# Editing a nanobody against a Chryseolinea lipocalin-like protein

The target is a lipocalin-like domain-containing protein from Chryseolinea.

Target sequence: MKRILILLLCLACRSLASGQTFNREQIIGTWTCREVAFTEPIEQTPEEMTTVEKTKRGLIGSQFIFQPNGLFLVRLPASAPTEFKELESMNNKMWHIKAKERMVFVGSLDDDLMIINVRSTNGYYYFHIQDSPLALRMERNR

Starting nanobody, numbered sequentially along its chain: QVQLVESGGGLVQAEGSLRLSCLVSGDVSSMYNMGWYRQAPGKQREFVARIRKFGFTKYADSVRGRFTISKDNSKKTLYLQMGSLQPEDTAVYYCRLRRRRSYWGQGTQVTVSS

This is the structural model for those sequences.
């Protein structure tokens, strides 16, 4: 029996849970944001609580799409505040990974518009968005 | 190429207010990762305020509650509204855009007289 076939049956189905090889194929596809979590305390001022509410309306239900051809798309939910339309400026920008760092980059050679640290914990995937307090719980769609 | 041009500095009395502007020119698709820094004579350049992705802000403790950072994407302009100014706020204020490298403006002088 071929060693590779056994590994594919045992590891491919389960190895994506946590601590596994981070590669391009794991990222390709459509990822839907199900929850917005925060990696640091948020000030309880009315202004910051408004930003929290707008962020949840803009991102929950959004789709981050990593195409095999190297292009990125974001689709926003109907509830997204108008200021979140600027995220669509990333549409058709290139994406790539740095596998060792577990990072996804969206932008151009000279302009990293978004940098994502991809983490998995307890069977869930989180996109930690650099230069933000956000950890987005993401689900990959078929 | 990206260029940043600050304006709005000047002389103001203590407890006064100023609004700084930073006009972004060039091929810029996003105004995220922008902030204000300042440098007084003989001191290191220090962080003042940053606007992060999705509109989250961060301030140095020395300016929290007195300064407000904002942006207007249609005008490609970053702002710093400075209130309750004190002589310790006297410095050259710099706008920064960070990508793989940092872009800096030329600075605008703010002088607060007692």
């Amino acid at each position: 029996m071929k060693r590779i076939l056994i590994l594919l049956l045992c590891l491919a189905c389960r190895s994506l849970a946590s601590g596994q090889t981070f590669n391009r194929e794991q990222i390709i596809g459509t990822w839907t944001c199900r929850e917005v979590a925060f990696t640091e305390p948020i000030e309880q001022t009315p202004e910051e609580m408004t930003t929290v509410e707008k962020t949840k309306r803009g991102l929950i239900g959004s789709q981050f799409i990593f195409q095999p051809n190297g292009l990125f798309l974001v689709r926003l939910p109907a509830s997204a505040p108008t200021e979140f339309k600027e995220l669509e400026s990333m549409n058709n920008k290139m994406w790539h990974i740095k596998a060792k760092e577990r990072m996804v980059f969206v932008g151009s050679l000279d302009d990293d518009l978004m940098i994502i640290n991809v983490r998995s914990t307890n069977g869930y995937y989180y996109f930690h968005i650099q230069d933000s307090p956000l950890a987005l719980r993401m689900e990959r769609n078929r | 190429q990206v260029q940043l041009v600050e304006s709005g500095g000047g002389l103001v009395q203590a407890e006064g207010s100023l609004r700084l502007s930073c006009l972004v020119s060039g091929d810029v698709s996003s105004m995220y990762n922008m902030g204000w820094y300042r440098q007084a004579p003989g001191k290191q350049r220090e962080f003042v305020a940053r606007i992060r992705k999705f509109g989250f802000t961060k301030y140095a403790d020395s300016v929290r509650g007195r300064f407000t950072i904002s942006k207007d994407n249609s005008k490609k302009t970053l702002y710093l509204q400075m209130g309750s100014l004190q002589p310790e706020d006297t410095a050259v204020y710099y706008c920064r855009l960070r990508r793989r490298r940092s872009y800096w403006g030329q600075g605008t002088q703010v002088t607060v007289s007692s």

All structures and binding effects here are computed predictions, and none is an experimental finding.

## Trial 1: p.Gly55Phe + p.Phe56Glu + p.Arg100Asn

Would these edits count as affinity-maturing? No, predicted affinity falls sharply.

In the starting binder, CDR2 Phe56 lies against a largely nonpolar target patch that includes Phe38, Ile42, Val52, Pro133 and Leu134, while CDR3 Arg100 pairs with target Asp112. Glutamate probably suits that patch poorly, but the variant cannot be placed reliably, so its contacts are unknown. The starting design remains the parent sequence.

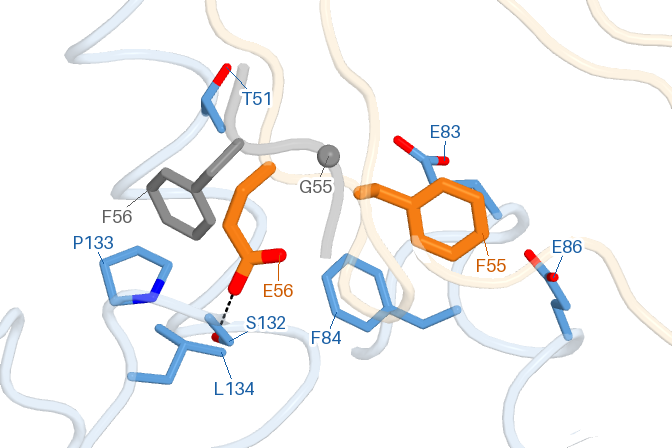
Edits p.Gly55Phe + p.Phe56Glu near target Thr51, Pro133 and Leu134, with old side chains gray, new ones orange and target residues blue. Throughout, dashed lines are the polar contacts of just the one model drawn; only those that persist from model to model count as bonds in the text.

## Trial 2: p.Ser30Asn + p.Arg50Lys + p.Arg100Leu

Can you tell whether these edits damage the interface? Predicted binding likely holds.

Binder Lys50 preserves the salt bridge to target Asp131, and CDR1 Asn30 hydrogen-bonds to target Ser89 and Asp112. Binder Leu100 trades arginine's polar contacts for packing against target Leu109 and Leu113. Gains and losses seem to balance, and the parent sequence stays.

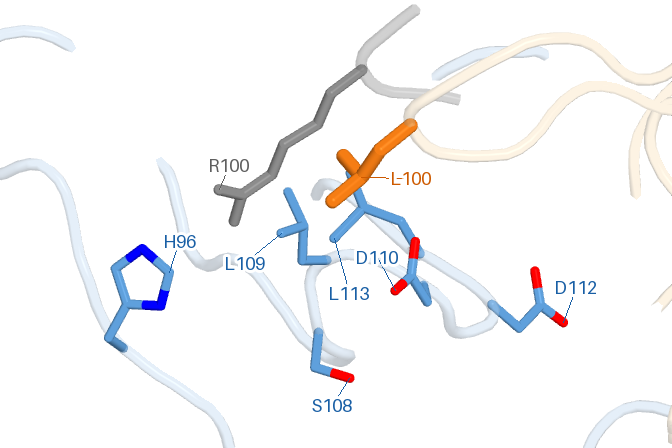
Edit p.Arg100Leu beside target Leu109, Asp112 and Leu113.

## Trial 3: p.Ser29Gln + p.Phe56Met + p.Arg99Ile

Would this variant outcompete the parent sequence? No, it is predicted to lose by a wide margin.

The edits remove the binder's Phe56 ring and the Arg99 charge that pairs with target Asp111. Either might matter, but with no dependable model of the complex the cause stays open. None is kept.

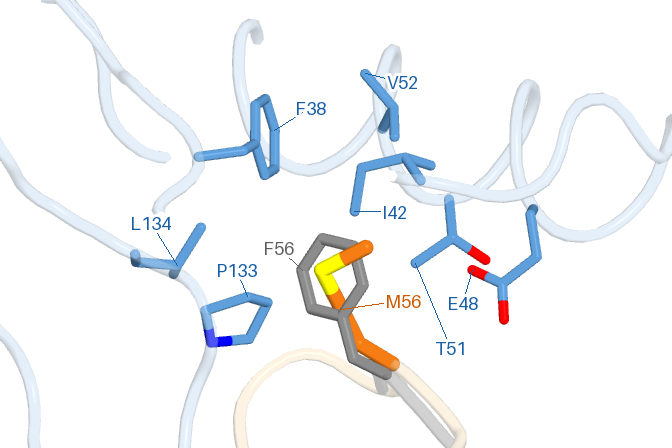
Edit p.Phe56Met among target Phe38, Ile42, Val52 and Pro133.

## Trial 4: p.Met31Leu + p.Thr57Ser

Is this variant worse at binding than the parent sequence? No, the two are predicted to be comparable.

CDR2 Ser57 gains a backbone hydrogen bond to target Glu48, while binder position 31 makes no lasting contact in either form. Salt bridges appear at target Asp110 and Asp112, but the one at Asp111 goes, perhaps offsetting them. Neither edit is adopted here.

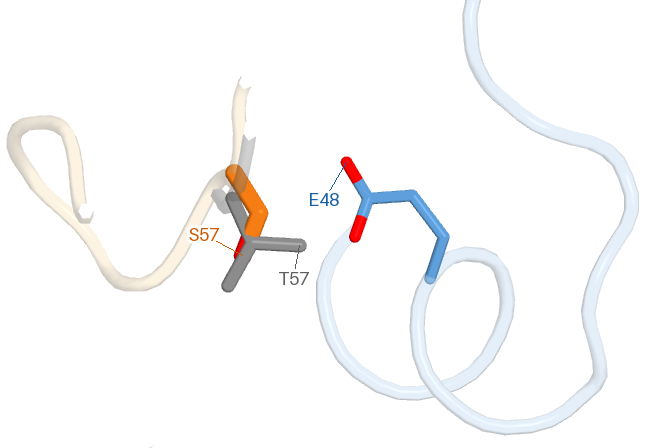
Edit p.Thr57Ser next to target Glu48.

## Trial 5: p.Ser29Tyr + p.Tyr32Lys

How, do these edits change binding? They leave predicted binding about as it is.

In CDR1, Tyr29 exchanges a backbone hydrogen bond to target Ser89 for packing against target Asp111 and Leu113. Binder Lys32 gives up tyrosine's contact with target Glu86 and only grazes Leu113. One ring may compensate for the other, and the parent sequence is unchanged.

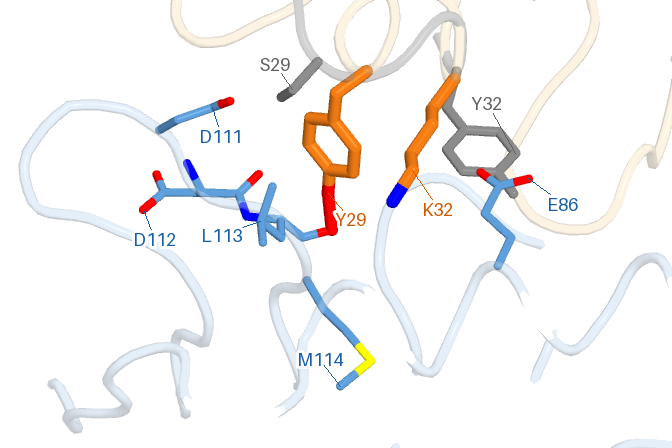
Edits p.Ser29Tyr + p.Tyr32Lys near target Glu86, Asp111 and Leu113, with the old binder overlaid on the new pose.

## Trial 6: p.Lys53Arg + p.Phe56Leu

What would you expect from these two CDR2 edits? Expect weaker binding.

Binder Arg53 keeps the hydrogen bond to target Leu113 and adds a salt bridge to Asp112, but loses the backbone pairing with Asp131. Binder Leu56 still touches target Thr51, Pro133 and Leu134, yet misses Phe38, Ile42, Val52 and Thr55. Being hydrophobic may not suffice without the ring's reach. Both edits are dropped.

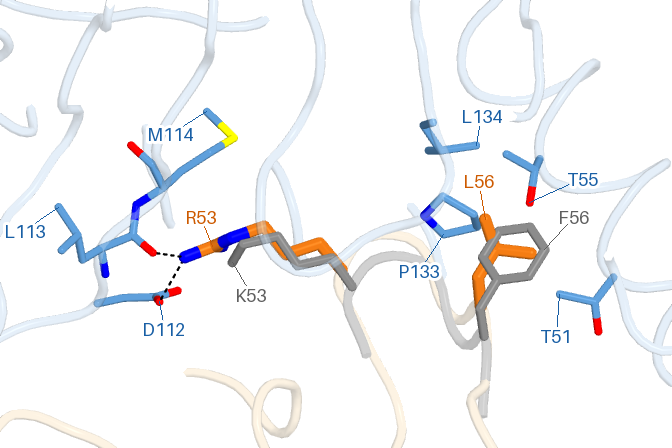
Edits p.Lys53Arg + p.Phe56Leu with target Thr51, Asp112, Leu113 and Pro133.

## Trial 7: p.Lys53His + p.Phe56Met

Would this pair mature the binder's affinity? No, it erodes predicted affinity.

Binder His53 rests against target Met114, Ile129 and Ser132 but makes neither of the hydrogen bonds seen with lysine. Binder Met56 retains only target Phe38, Thr51 and Pro133 from the ring's patch. Both losses plausibly contribute, and the parent sequence stands.

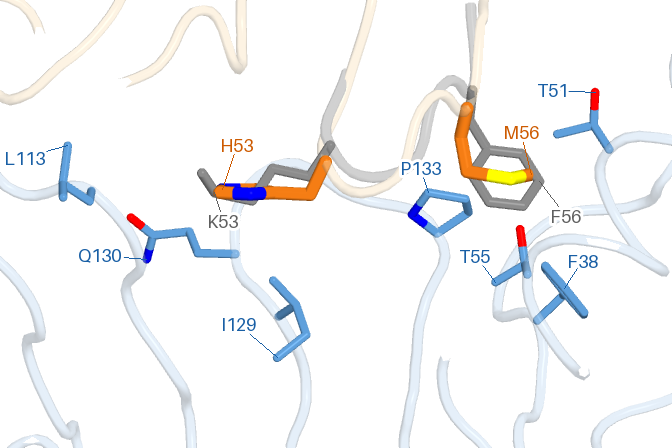
Edits p.Lys53His + p.Phe56Met with target Phe38, Thr51, Ile129 and Pro133.

## Trial 8: p.Asn33Lys + p.Phe56Ser

Do these edits harm the interface? Yes, predicted binding suffers.

The binder's small, polar Ser56 reaches only target Pro133, probably leaving much of the nonpolar patch uncovered. CDR1 Lys33 loses asparagine's contact with target Asp131 and merely brushes Asp112, so the added charge finds no firm partner. Neither edit is retained.

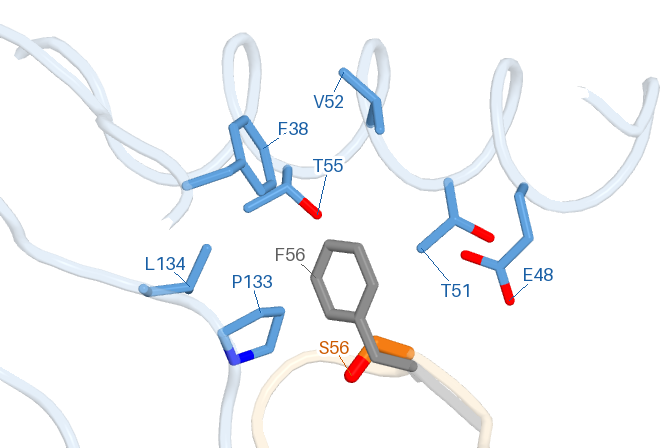
Edit p.Phe56Ser facing target Phe38, Val52, Pro133 and Leu134.

## Trial 9: p.Phe56Val + p.Thr57Pro

Would this variant beat the parent sequence to the target? No, the prediction is that it would lose.

Binder Val56 is short and meets only target Glu48 and Thr51, while binder Pro57 has no stable contact. The backbone bond between binder Lys53 and target Asp131 also disappears, so the smaller side chain or the rigid proline may shift CDR2. The pair is set aside.

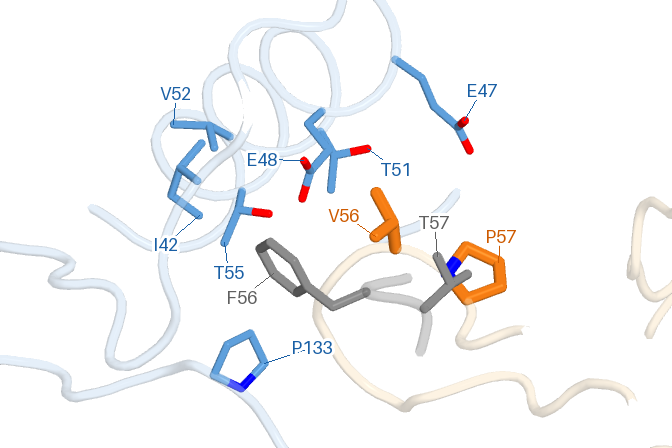
Edits p.Phe56Val + p.Thr57Pro beside target Glu48, Thr51 and Val52.

## Trial 10: p.Tyr32Asn + p.Phe54Tyr + p.Arg100Lys

Does this variant bind less well than the parent sequence? Yes, it is predicted to be worse.

CDR2 Phe54 occupies a hydrophobic site on the target. Tyrosine there loses target Leu59, Leu87 and Ile129, perhaps because its hydroxyl is costly to bury. Binder Asn32 hydrogen-bonds to target Glu86, but binder Lys100 loses the salt bridge to target Asp112, so the blame cannot be put on one edit. All three are dropped.

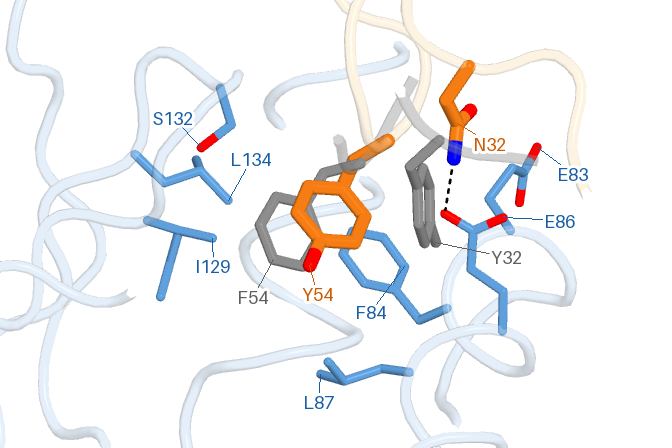
Edits p.Tyr32Asn + p.Phe54Tyr with target Phe84, Glu86, Leu87 and Ile129.

## Trial 11: p.Asn33Pro + p.Arg52Tyr + p.Lys53Ala

Briefly, what do these edits do to binding? They erode it, according to the prediction.

Binder Ala53 loses all of lysine's contacts, and binder Tyr52 lies along target Asp131 to Pro133 without arginine's salt bridge to Glu40. Binder Pro33 still touches target Asp131. Removing two positive charges beside an acidic surface is a plausible cost. The parent sequence stays.

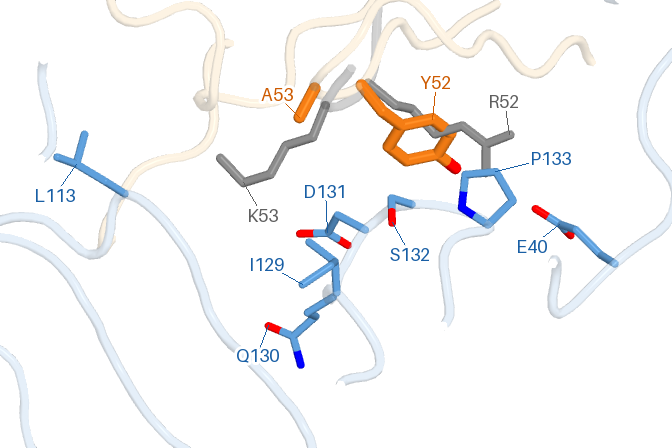
Edits p.Arg52Tyr + p.Lys53Ala near target Glu40, Leu113 and Asp131.

## Trial 12: p.Arg50Val + p.Arg99Asn

What would you expect if this pair were tested against the target? Expect stronger binding, probably.

CDR2 Val50 gives up a salt bridge to target Asp131, and CDR3 Asn99 replaces the one to target Asp111 with a hydrogen bond. Meanwhile CDR1 gains contacts: its Ser30, Met31 and Tyr32 engage target Glu86, Leu87 and Asp111, respectively. The binder may settle more favorably, though neither edit can be credited alone. Both enter the parent sequence.

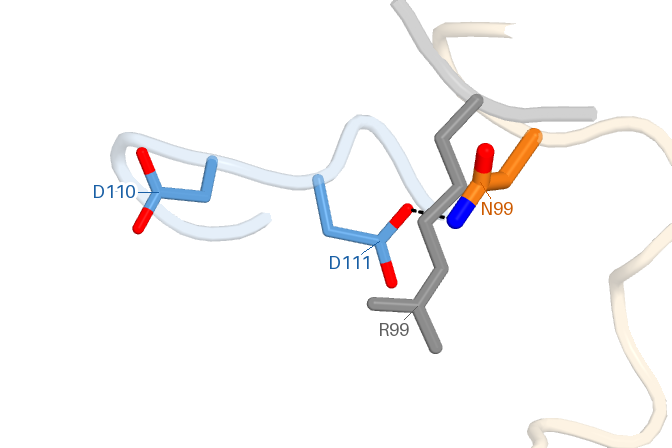
Edit p.Arg99Asn beside target Asp110 and Asp111.

## Trial 13: p.Arg52His + p.Phe54Tyr + p.Phe56Glu

Would these CDR2 edits be considered affinity-maturing? No, they severely erode predicted affinity.

No trustworthy bound arrangement emerges, so any explanation rests on the old contacts. The binder loses the arginine that pairs with target Glu40, and both phenylalanines become more polar, which probably conflicts with their nonpolar surroundings. The edits are discarded.

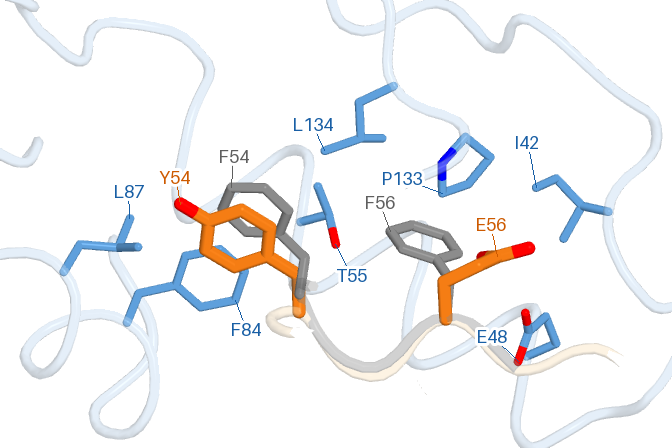
Edits p.Phe54Tyr + p.Phe56Glu, overlaid on the earlier design's pose, near target Ile42, Phe84, Leu87 and Leu134.

## Trial 14: p.Phe54Asn + p.Arg98Tyr

Can you say whether this pair damages the interface? Yes, predicted binding suffers greatly.

Binder Asn54 hydrogen-bonds to target Ser132 and touches Leu134, but abandons Leu59, Phe84, Leu87 and Ile129. One polar bond seems a poor substitute for a buried ring. CDR3 Tyr98 also forfeits the salt bridge that arginine makes to target Asp131 in the parent sequence. Neither edit goes forward.

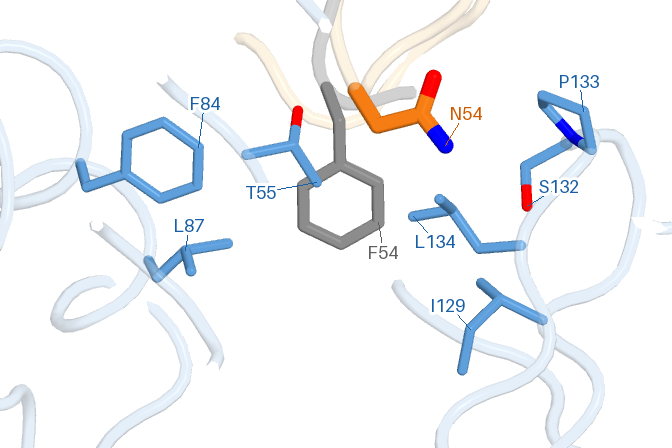
Edit p.Phe54Asn among target Phe84, Leu87, Ser132 and Leu134.

## Trial 15: p.Val28Tyr + p.Met31Leu

Would this variant outcompete the parent sequence? Yes, the prediction suggests it would.

CDR1 Leu31 rests against target Met90, whereas methionine meets target Leu87. Binder position 28 has no persistent contact before or after, and binder Tyr59 loses its hold on target Glu43. These contacts do not clearly explain the gain. Both edits are carried forward.

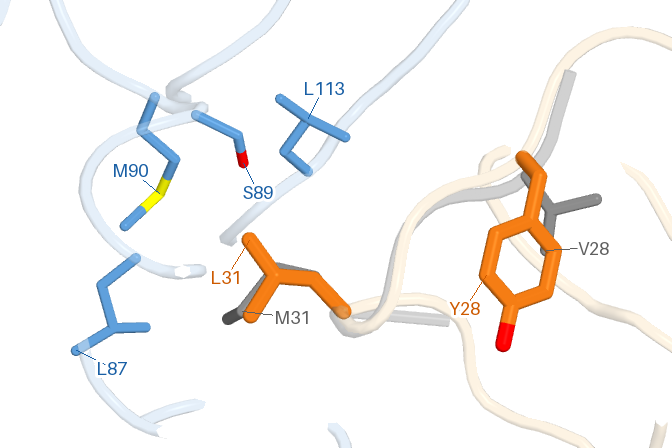
Edits p.Val28Tyr + p.Met31Leu with target Leu87, Ser89 and Met90.

## Trial 16: p.Tyr32Phe + p.Arg52Leu

Is this variant a poorer binder than the parent sequence? No, their predicted binding is similar.

Binder Phe32 keeps the packing against target Asp111 and Leu113 but lacks tyrosine's hydrogen bond. Binder Leu52 loses the salt bridge to target Glu40 while lying against Asp131 and Ser132. Those two polar contacts appear dispensable when packing survives. The parent sequence is kept.

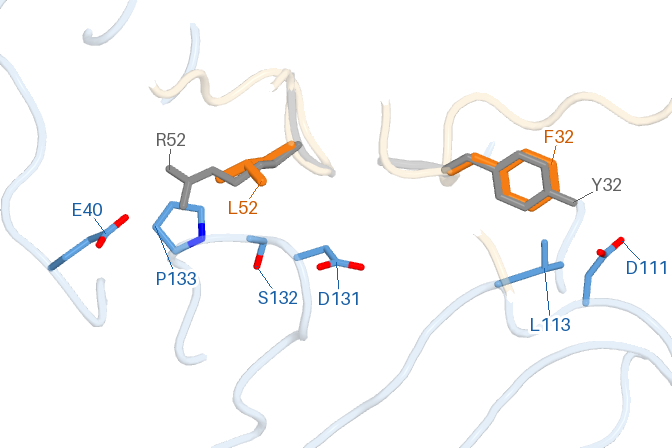
Edits p.Tyr32Phe + p.Arg52Leu near target Glu40, Asp111, Leu113 and Asp131.

## Trial 17: p.Asn33Ser + p.Thr57Ser + p.Asn99Arg

In short, how do these edits change binding? They boost predicted binding.

Binder Arg99 restores the salt bridge to target Asp111, and binder Ser57 adds a backbone hydrogen bond to target Glu48. Binder Ser33, like asparagine, only skims target Asp131. Elsewhere, binder Tyr59 regains target Glu43, and binder Arg100 bonds to the backbone of target Ser108. Several polar gains may add up, and all three edits are kept.

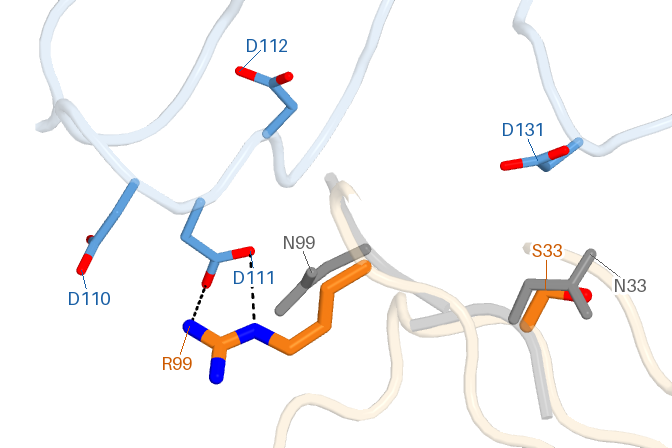
Edits p.Asn33Ser + p.Asn99Arg with target Asp110, Asp111, Asp112 and Asp131.

## The resulting design and the target's preferences

The best design overall comes from trial 17 and is predicted to bind far better than the start, with a confidently modelled interface. It carries p.Val28Tyr + p.Met31Leu + p.Asn33Ser + p.Arg50Val + p.Thr57Ser, with binder position 99 back at arginine.

Final sequence: QVQLVESGGGLVQAEGSLRLSCLVSGDYSSLYSMGWYRQAPGKQREFVAVIRKFGFSKYADSVRGRFTISKDNSKKTLYLQMGSLQPEDTAVYYCRLRRRRSYWGQGTQVTVSS

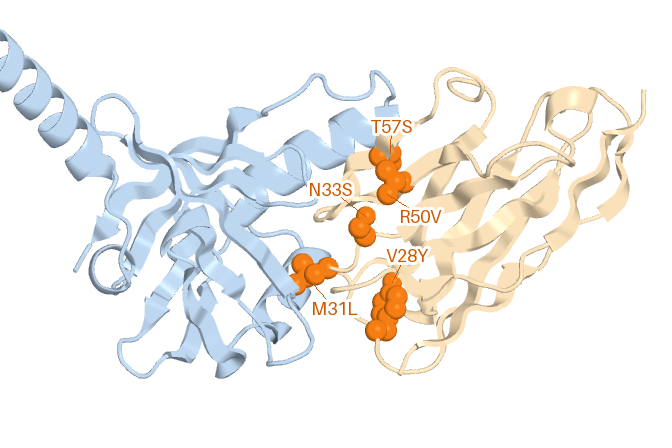
The whole final complex, with the target pale blue, the binder pale orange and side chains that differ from the start as orange spheres.

The predictions favor two phenylalanines in CDR2. Binder Phe54 fits among target Leu59, Phe84, Leu87, Ile129 and Leu134, while binder Phe56 covers the patch around target Phe38, Ile42, Val52 and Pro133. Beside them, binder Lys53 hydrogen-bonds to the target backbone at Leu113 and Asp131. Every variant that alters one of these three fares worse, although each also carries other edits.

Around this core, the predictions favor polar partners for the target's acidic residues. Binder Arg64, Arg99 and Arg100 pair with target Glu43, Asp111 and Asp112, and binder Ser30 and Ser57 hydrogen-bond to target Glu86 and Glu48. CDR1 adds packing through Leu31 and an aromatic ring at position 32. This rim is more tolerant: in the combinations tried, leucine can replace binder Arg52 or Arg100, and valine can replace binder Arg50.

The predictions argue against smaller, more flexible or more polar side chains in place of either phenylalanine, even one as similar as tyrosine at binder position 54, and against edits that cost binder Lys53 its hydrogen bonds.